# Mutating a minibinder against a Rhizorhabdus DUF2383 protein

The surface this binder covers is a mostly helical patch toward the C-terminal end of a DUF2383 domain-containing protein from Rhizorhabdus. It mixes nonpolar and aromatic side chains with charged ones of both signs. The binder is a helical miniprotein of 65 residues.

Target sequence: MSQRVHASIAALVETVMDSVAGYEHIASHTHGFGWYSYCEMHALERQRLATALRRAIEAHGGHAELHGTLLGSAHRLFLDLKAALLNGEQSAVDELLRGERFLADHIRKAHRDAGTLPPDIEDIIATLYRNVQSSIGELAALRKRIERGQHPSPGHP

Starting binder sequence: MSALERAKAFIRAIAADLPPPLKKEARDLIKDLEEEFASGNGDPMDARFQIIVFLTGVKEYRARQ

Co-folded model of the target and the binder:
Amino acid sequence: MSQRVHASIAALVETVMDSVAGYEHIASHTHGFGWYSYCEMHALERQRLATALRRAIEAHGGHAELHGTLLGSAHRLFLDLKAALLNGEQSAVDELLRGERFLADHIRKAHRDAGTLPPDIEDIIATLYRNVQSSIGELAALRKRIERGQHPSPGHP
Amino acid sequence: MSALERAKAFIRAIAADLPPPLKKEARDLIKDLEEEFASGNGDPMDARFQIIVFLTGVKEYRARQ
């Protein structure tokens, strides 16, 4: 029986829902950043993927819990996001990047630990990973634009 | 040909008719696979996963044409 396979993949559902909560939090606070549509789109996409992954796991006899904005909270990725938003746009982008990079690593590790997966589960996980990598690239580009818009402090090496 | 060389040839063949962003993604994937296997950190299951991720992007592009 492959309960370890499902457990590794089931834990991803909760981690993805932490990502949803992070993007939803920024979306509700982004009038000053101009990213509202970006954050809402990612929250919706991640929630769809987490739900699809949970359903596929259950169709194969496993169990996964959704935790997030509707049922409770598991804020492991973005515990500092509220504080980061108070410190400005760059701080919020840095916190998102940190969480997204963690999520990407977590997906690769979960896939390695699970071994061979049913094709429907593997397709969902590949789509999720691609979505996470796209967001990392977009946030990194945004981070660079913010840096170019700031002058170095006098006397800094 | 080694499994790594077959994977690289496959990725290049798929990328030949793709737009520049996906061609760059293919080149980056090949470079990453080369570096991971050369350093002894290559994992065939993870490499297969990375190729599936690339193919997912190709499928999405083709569906929009």

Every structure and change in binding described here is a computer prediction, not an experimental observation. Each variant is made from and compared with the parent, meaning the best design so far. Residues mentioned with numbers above 100 belong to the target, and the rest belong to the binder.

## 1. p.Leu22Gln

Should we expect p.Leu22Gln to leave binding intact, or change it? The prediction leaves it about intact. Position 22 lies in the binder's second helix, where neither leucine nor glutamine keeps a steady hold on the target. Trading a nonpolar side chain for a polar one here seems to matter little, and the starting design remains the parent.

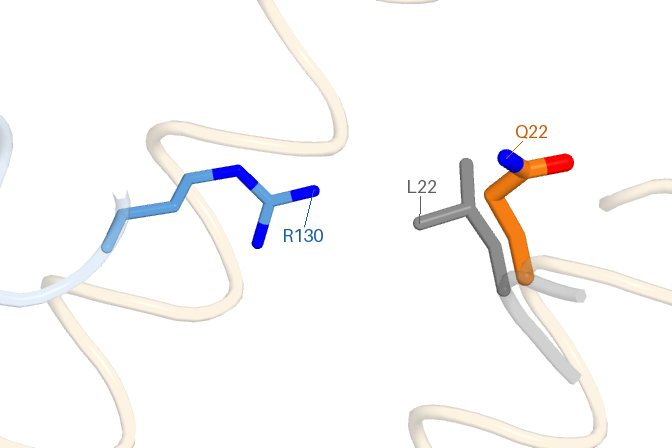
The p.Leu22Gln site and the target's Arg130, with the old side chain in gray, the new one in orange and target residues in blue. The close-ups each come from a single predicted structure, whose polar contacts are dashed; the discussion ignores those that don't recur across predictions.

## 2. p.Met45Lys

If p.Met45Lys were the only difference from the parent, would binding remain the same? No, it is predicted to increase. Met45, in the third helix, rests against the target's Gly115. Lysine lies against both His111 and Gly115 and hydrogen-bonds to their backbones. It has a long, flexible stem like methionine but ends in a hydrogen-bond donor, which probably suits the exposed backbone where the target's helix gives way to a loop. This variant becomes the parent.

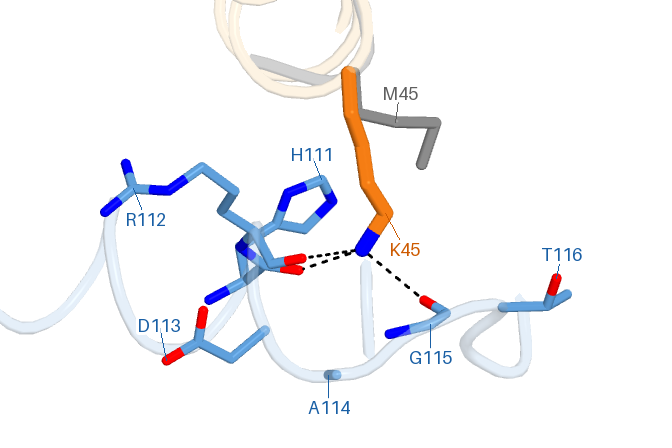
The p.Met45Lys site beside the target's His111 through Thr116.

## 3. p.Lys59Arg

Does the p.Lys59Arg variant retain, exceed or fall short of the parent's binding? It roughly retains it, according to the model. Lys59, in the third helix, has no lasting contact with the target, and arginine only grazes Asp123. The charges are complementary, but no salt bridge forms, and the parent keeps its lysine.

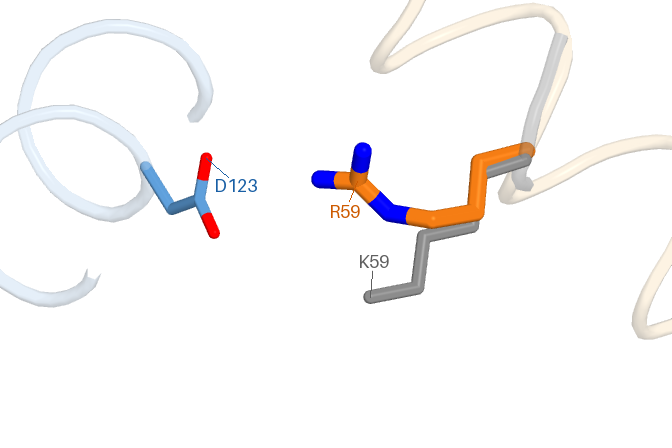
The p.Lys59Arg site with the target's Asp123.

## 4. p.Phe49His

Should p.Phe49His be avoided? Yes, predicted binding drops sharply. In the parent, this third-helix phenylalanine nestles among the target's Ile107, His111, Ile125, Ala126 and Tyr129. With histidine, the model cannot place the binder reliably, so there are no new contacts to read. A smaller, more polar ring is probably a poor match for this largely nonpolar pocket. Phe49 stays.

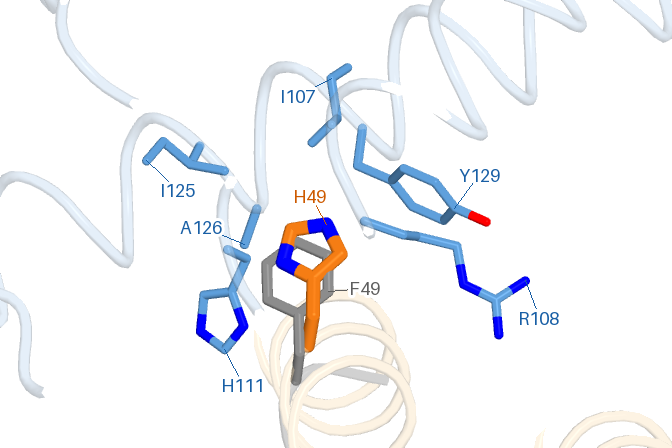
The p.Phe49His variant laid onto the parent's pose, with the target's Ile107, Arg108, His111, Ile125, Ala126 and Tyr129.

## 5. p.Thr56Val

True or false: the p.Thr56Val variant binds less tightly than the parent? False, it is predicted to bind more tightly. Thr56, in the third helix, touches the target's Thr127 and Arg130, while valine touches Ala126 and Arg130. Valine has nearly the same shape with a methyl in place of the hydroxyl, which plausibly suits alanine and the hydrocarbon stem of arginine.

Other contacts shift too. Ile52 reaches Ala126, Lys45 trades its hold on Gly115 for a hydrogen bond to the Ala114 backbone, and Glu60 loses its salt bridge to Arg130. Val56 is carried forward.

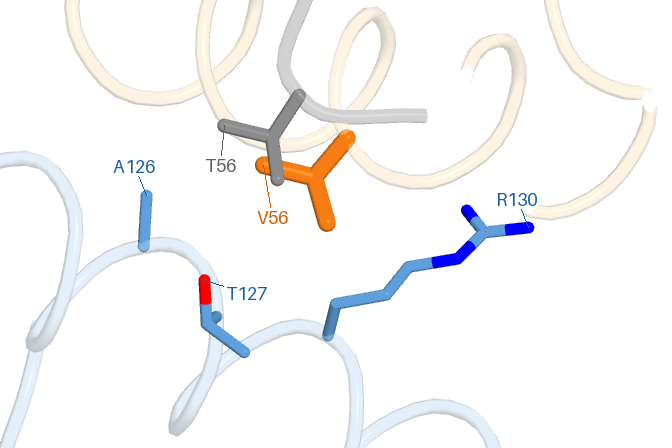
The p.Thr56Val site with the target's Ala126, Thr127 and Arg130.

## 6. p.Phe49Trp and p.Gln50Asn

Do p.Phe49Trp and p.Gln50Asn together reduce affinity for the target? Yes, computed affinity falls steeply. Tryptophan meets the same target residues as phenylalanine. Next door, Gln50 brushes Arg108, Tyr129 and Gln133, whereas the shorter asparagine brushes only Arg108.

The Glu36 salt bridge to Arg108 and the Ile52 contact with Ala126 disappear, although Lys45 and Asp46 gain contacts with Arg112 and Val53 gains a backbone hydrogen bond to Arg130. The larger ring may shift the binder on its site, but either mutation could be responsible. Neither is kept.

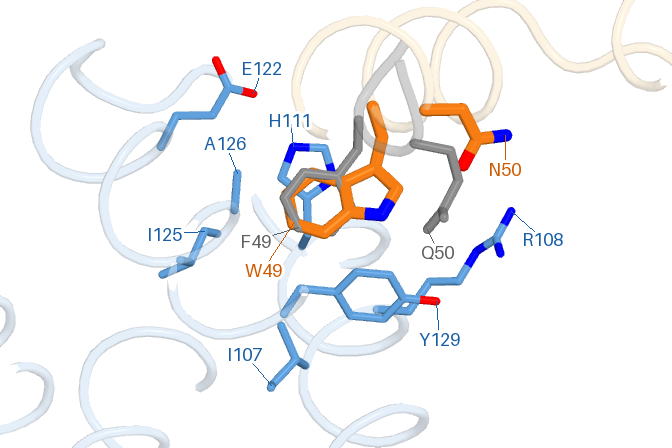
The p.Phe49Trp and p.Gln50Asn sites with target residues including Ile107, Arg108, His111 and Tyr129.

## 7. p.Phe49Val and p.Ile52Phe

Should we expect p.Phe49Val with p.Ile52Phe to leave binding intact, or change it? The prediction is a large change for the worse, and no dependable bound arrangement emerges. In the parent, Ile52 sits one helical turn from Phe49, against the target's Glu122 and Ala126. Valine may underfill the pocket at 49, and a ring at 52 may crowd its neighbors, but the two effects cannot be separated. The parent stands.

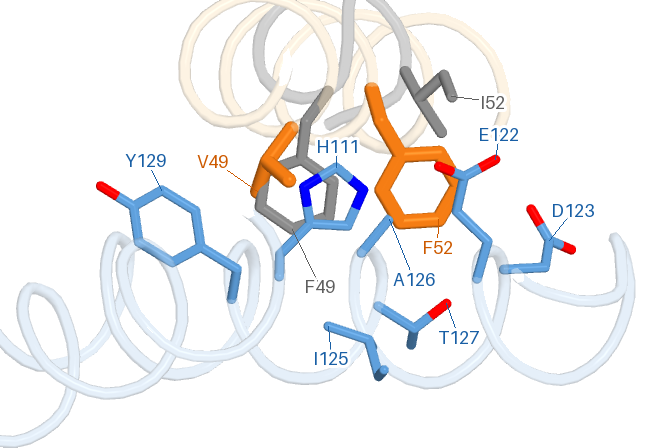
The p.Phe49Val and p.Ile52Phe variant laid onto the parent's pose, with target residues including His111, Glu122, Ala126 and Tyr129.

## 8. p.Asp43Ser and p.Arg48Lys

If p.Asp43Ser and p.Arg48Lys were the only differences from the parent, would binding remain the same? No, it is expected to decrease. Asp43, in the loop before the third helix, leans on the target's Arg112, and Arg48 forms a salt bridge with Glu122. Neither replacement keeps a steady contact, and Ile52 slips off Ala126. Serine lacks the negative charge, while lysine keeps the positive one but has less reach. Either could contribute, and both are dropped.

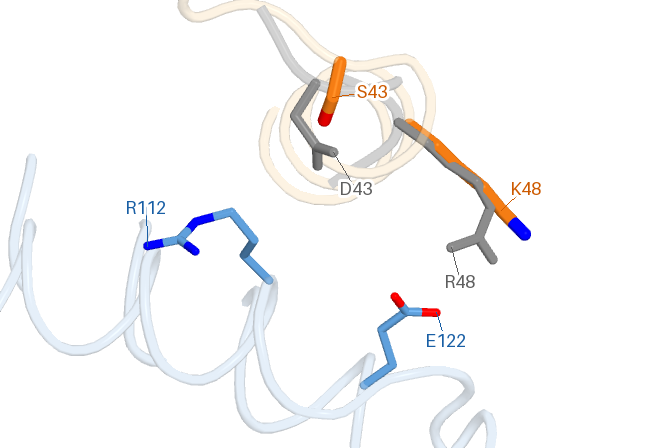
The p.Asp43Ser and p.Arg48Lys sites with the target's Arg112 and Glu122.

## 9. p.Glu60Ala

Does the p.Glu60Ala variant retain, exceed or fall short of the parent's binding? In the model it retains about the same binding. Glu60, late in the third helix, only skims the target's Arg130 in this parent, so there is probably little to lose. Alanine makes no steady contact, and Val53 picks up a backbone hydrogen bond to Arg130. The parent is unchanged.

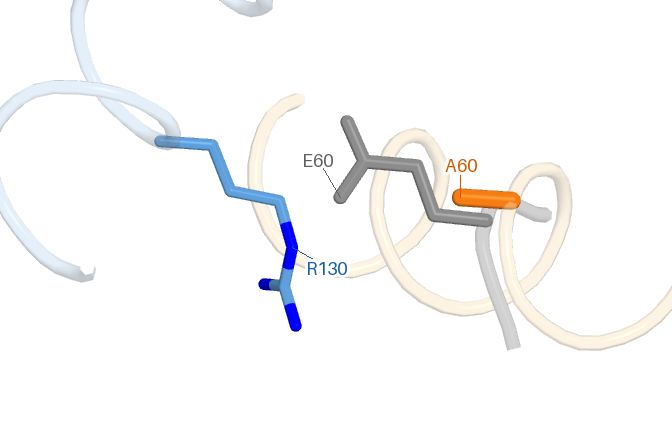
The p.Glu60Ala site with the target's Arg130.

## 10. p.Ile52Leu and p.Lys59Arg

Should the combination of p.Ile52Leu and p.Lys59Arg be avoided? No, it boosts predicted binding. Leucine touches the target's Glu122 and Ala126 just as isoleucine does, but branches farther from the backbone. Arg59 now forms a salt bridge with Asp123, where lysine has no steady partner.

On its own in an earlier parent, p.Lys59Arg is neutral and makes no such bridge. Leucine may help it settle into place, but leucine is never tested alone, so the credit belongs to the pair. Both enter the new parent.

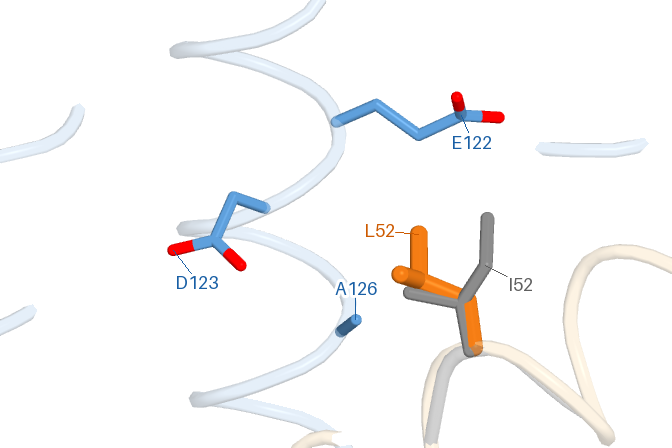
The p.Ile52Leu site with the target's Glu122, Asp123 and Ala126.

## 11. p.Glu25Gln and p.Phe54Trp

True or false: the variant with p.Glu25Gln and p.Phe54Trp binds less tightly than the parent? True, as modelled. Glu25 reaches from the second helix to form a salt bridge with the target's Arg130, and uncharged glutamine lets go. Phe54, in the third helix, has a glancing contact with that arginine which tryptophan does not keep. The lost charge pair is a plausible cause, though the bulkier ring could also disturb the binder. Neither mutation is kept.

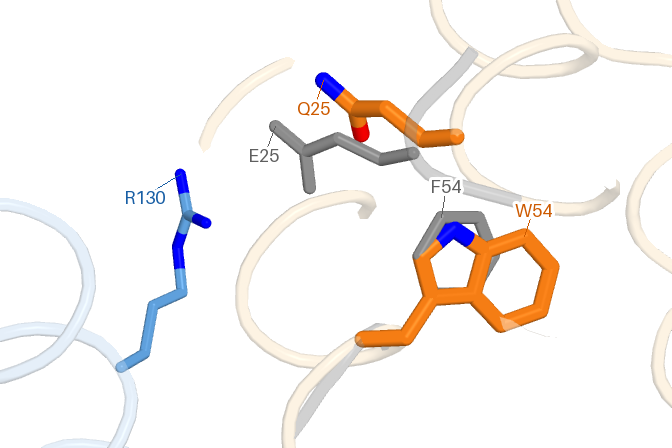
The p.Glu25Gln and p.Phe54Trp sites with the target's Arg130.

## 12. p.Asp46Ser

Does p.Asp46Ser reduce affinity for the target? Yes, predicted affinity drops greatly. Asp46, early in the third helix, lies against the target's Arg108 and Arg112 and forms a salt bridge with Arg108. With serine, the binder's position becomes uncertain. This single mutation suggests that a negative charge beside these arginines helps anchor the interface. Asp46 stays.

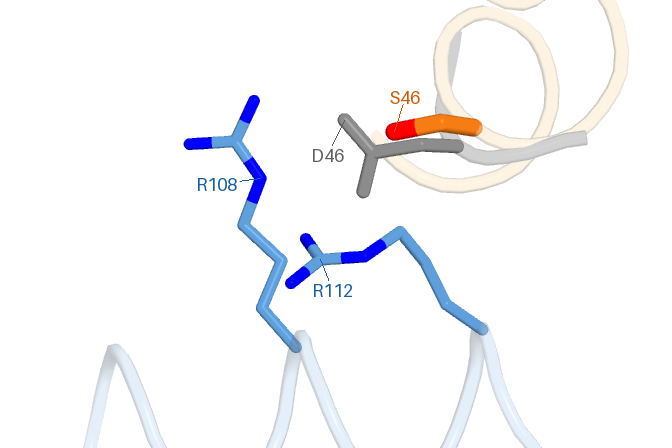
The p.Asp46Ser variant laid onto the parent's pose, with the target's Arg108 and Arg112.

## 13. p.Ala3Val

Should we expect p.Ala3Val to leave binding intact, or change it? It is predicted to leave it essentially intact. Position 3 is in the first helix, away from the target, and neither side chain engages it. The extra bulk appears to be tolerated, and the parent keeps alanine.

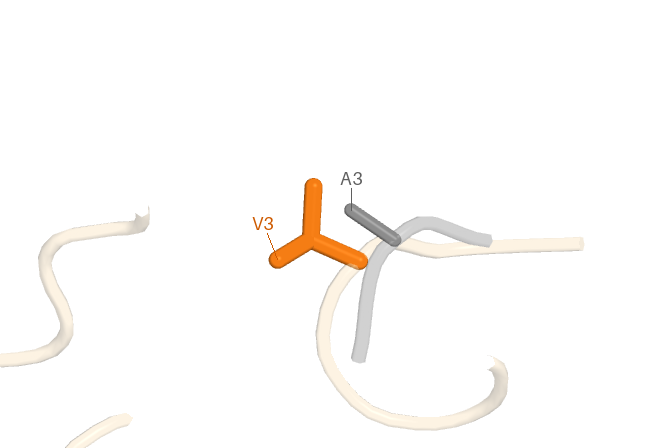
The p.Ala3Val site, with no target residue near enough to draw.

## 14. p.Leu18Ala and p.Pro44Ala

If p.Leu18Ala and p.Pro44Ala were the only differences from the parent, would binding remain the same? Yes, the computed result is much the same. Leu18 sits in a loop and Pro44 at the start of the third helix. Neither holds the target before or after mutation, which probably explains the indifference. The parent carries on.

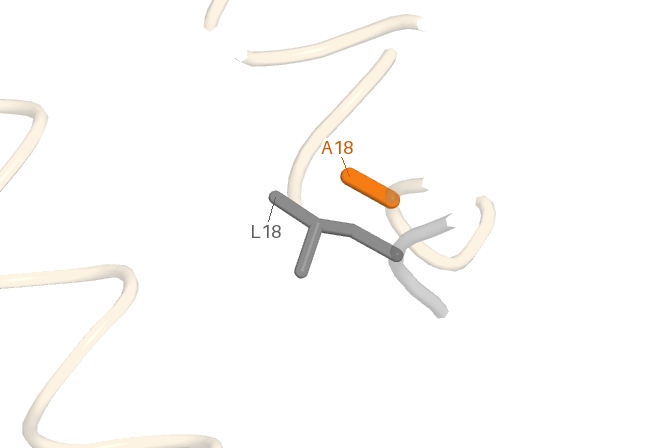
The p.Leu18Ala site, with no target residue near enough to draw.

## 15. p.Arg48His

Does the p.Arg48His variant retain, exceed or fall short of the parent's binding? It is predicted to roughly retain it. Histidine reduces the salt bridge with the target's Glu122 to a light touch, while Lys45 gains a contact with Arg112. The bridge therefore looks dispensable here, which cautions against blaming its loss alone for the decline in variant 8. With no clear gain, Arg48 stays.

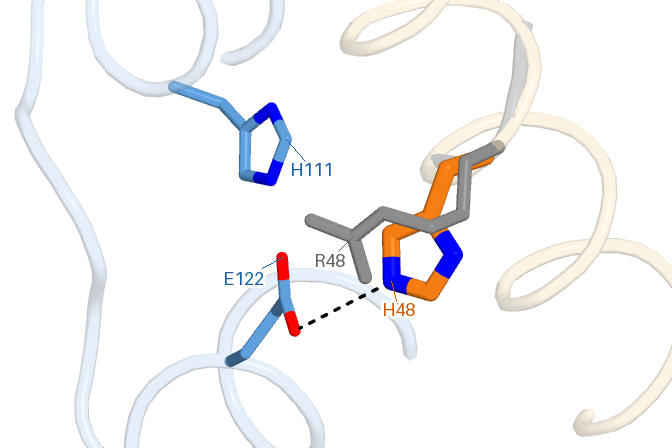
The p.Arg48His site with the target's His111 and Glu122.

## 16. p.Gln50Phe

Should p.Gln50Phe be avoided? Yes, predicted binding drops a long way. Gln50 rests on the target's Arg108 in this parent, and phenylalanine touches Tyr129 as well. Asp43 also regains Arg112, but Asp46 loses its salt bridge to Arg108, and Val56 leaves Ala126 and Arg130. The rigid ring probably displaces more useful contacts than it adds. Gln50 stays.

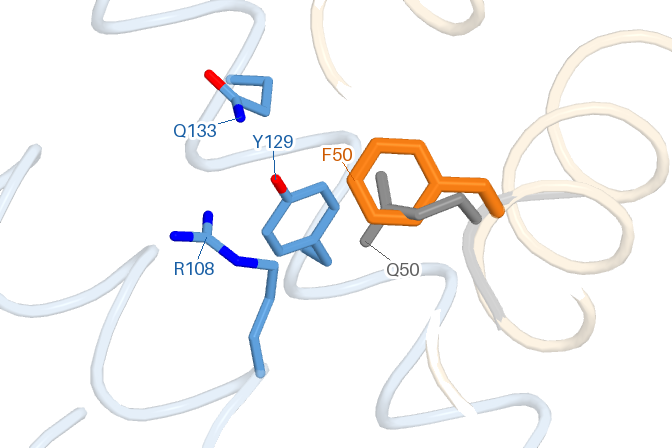
The p.Gln50Phe site with the target's Arg108, Tyr129 and Gln133.

## What this target wants from a binder

The best design is variant 10, which carries p.Met45Lys, p.Ile52Leu, p.Thr56Val and p.Lys59Arg. It is predicted to bind far better than the starting design, and its interface is modelled with confidence.

Final binder sequence: MSALERAKAFIRAIAADLPPPLKKEARDLIKDLEEEFASGNGDPKDARFQILVFLVGVREYRARQ

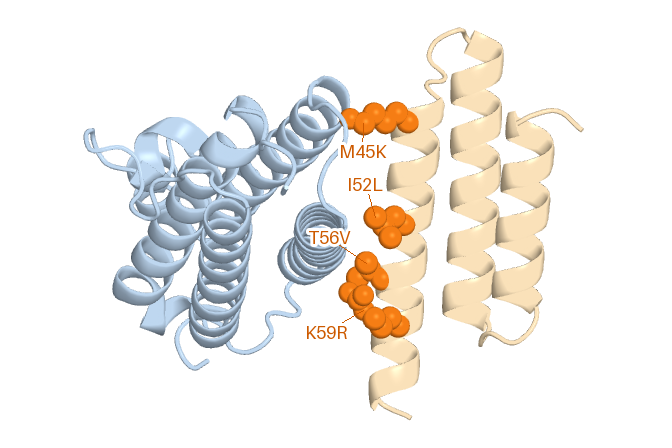
The final complex, with the target in pale blue, the binder in pale orange and the mutated side chains as orange spheres.

The predictions favor a third helix with a nonpolar center. Phe49 sits among the target's His111, Ile125, Ala126 and Tyr129, and every variant replacing it fares far worse, though only histidine is tested alone. Leu52, Val53 and Val56 gather around Ala126, with valine preferred to threonine at 56.

Around that center, the predictions favor matched polar groups: Asp46 against Arg108, Lys45 donating a hydrogen bond to the His111 backbone, and Arg59 facing Asp123 in combination with Leu52. From the second helix, Glu25 pairs with Arg130 and Glu36 with Arg108, though neither is tested alone. The Arg48 salt bridge seems optional, and positions 3, 18, 22, 44 and 60 tolerate the mutations tried.

The predictions argue against replacing Phe49, removing the charge at 46, or trading Gln50 for a bulky ring that touches more of the target while unseating its neighbors.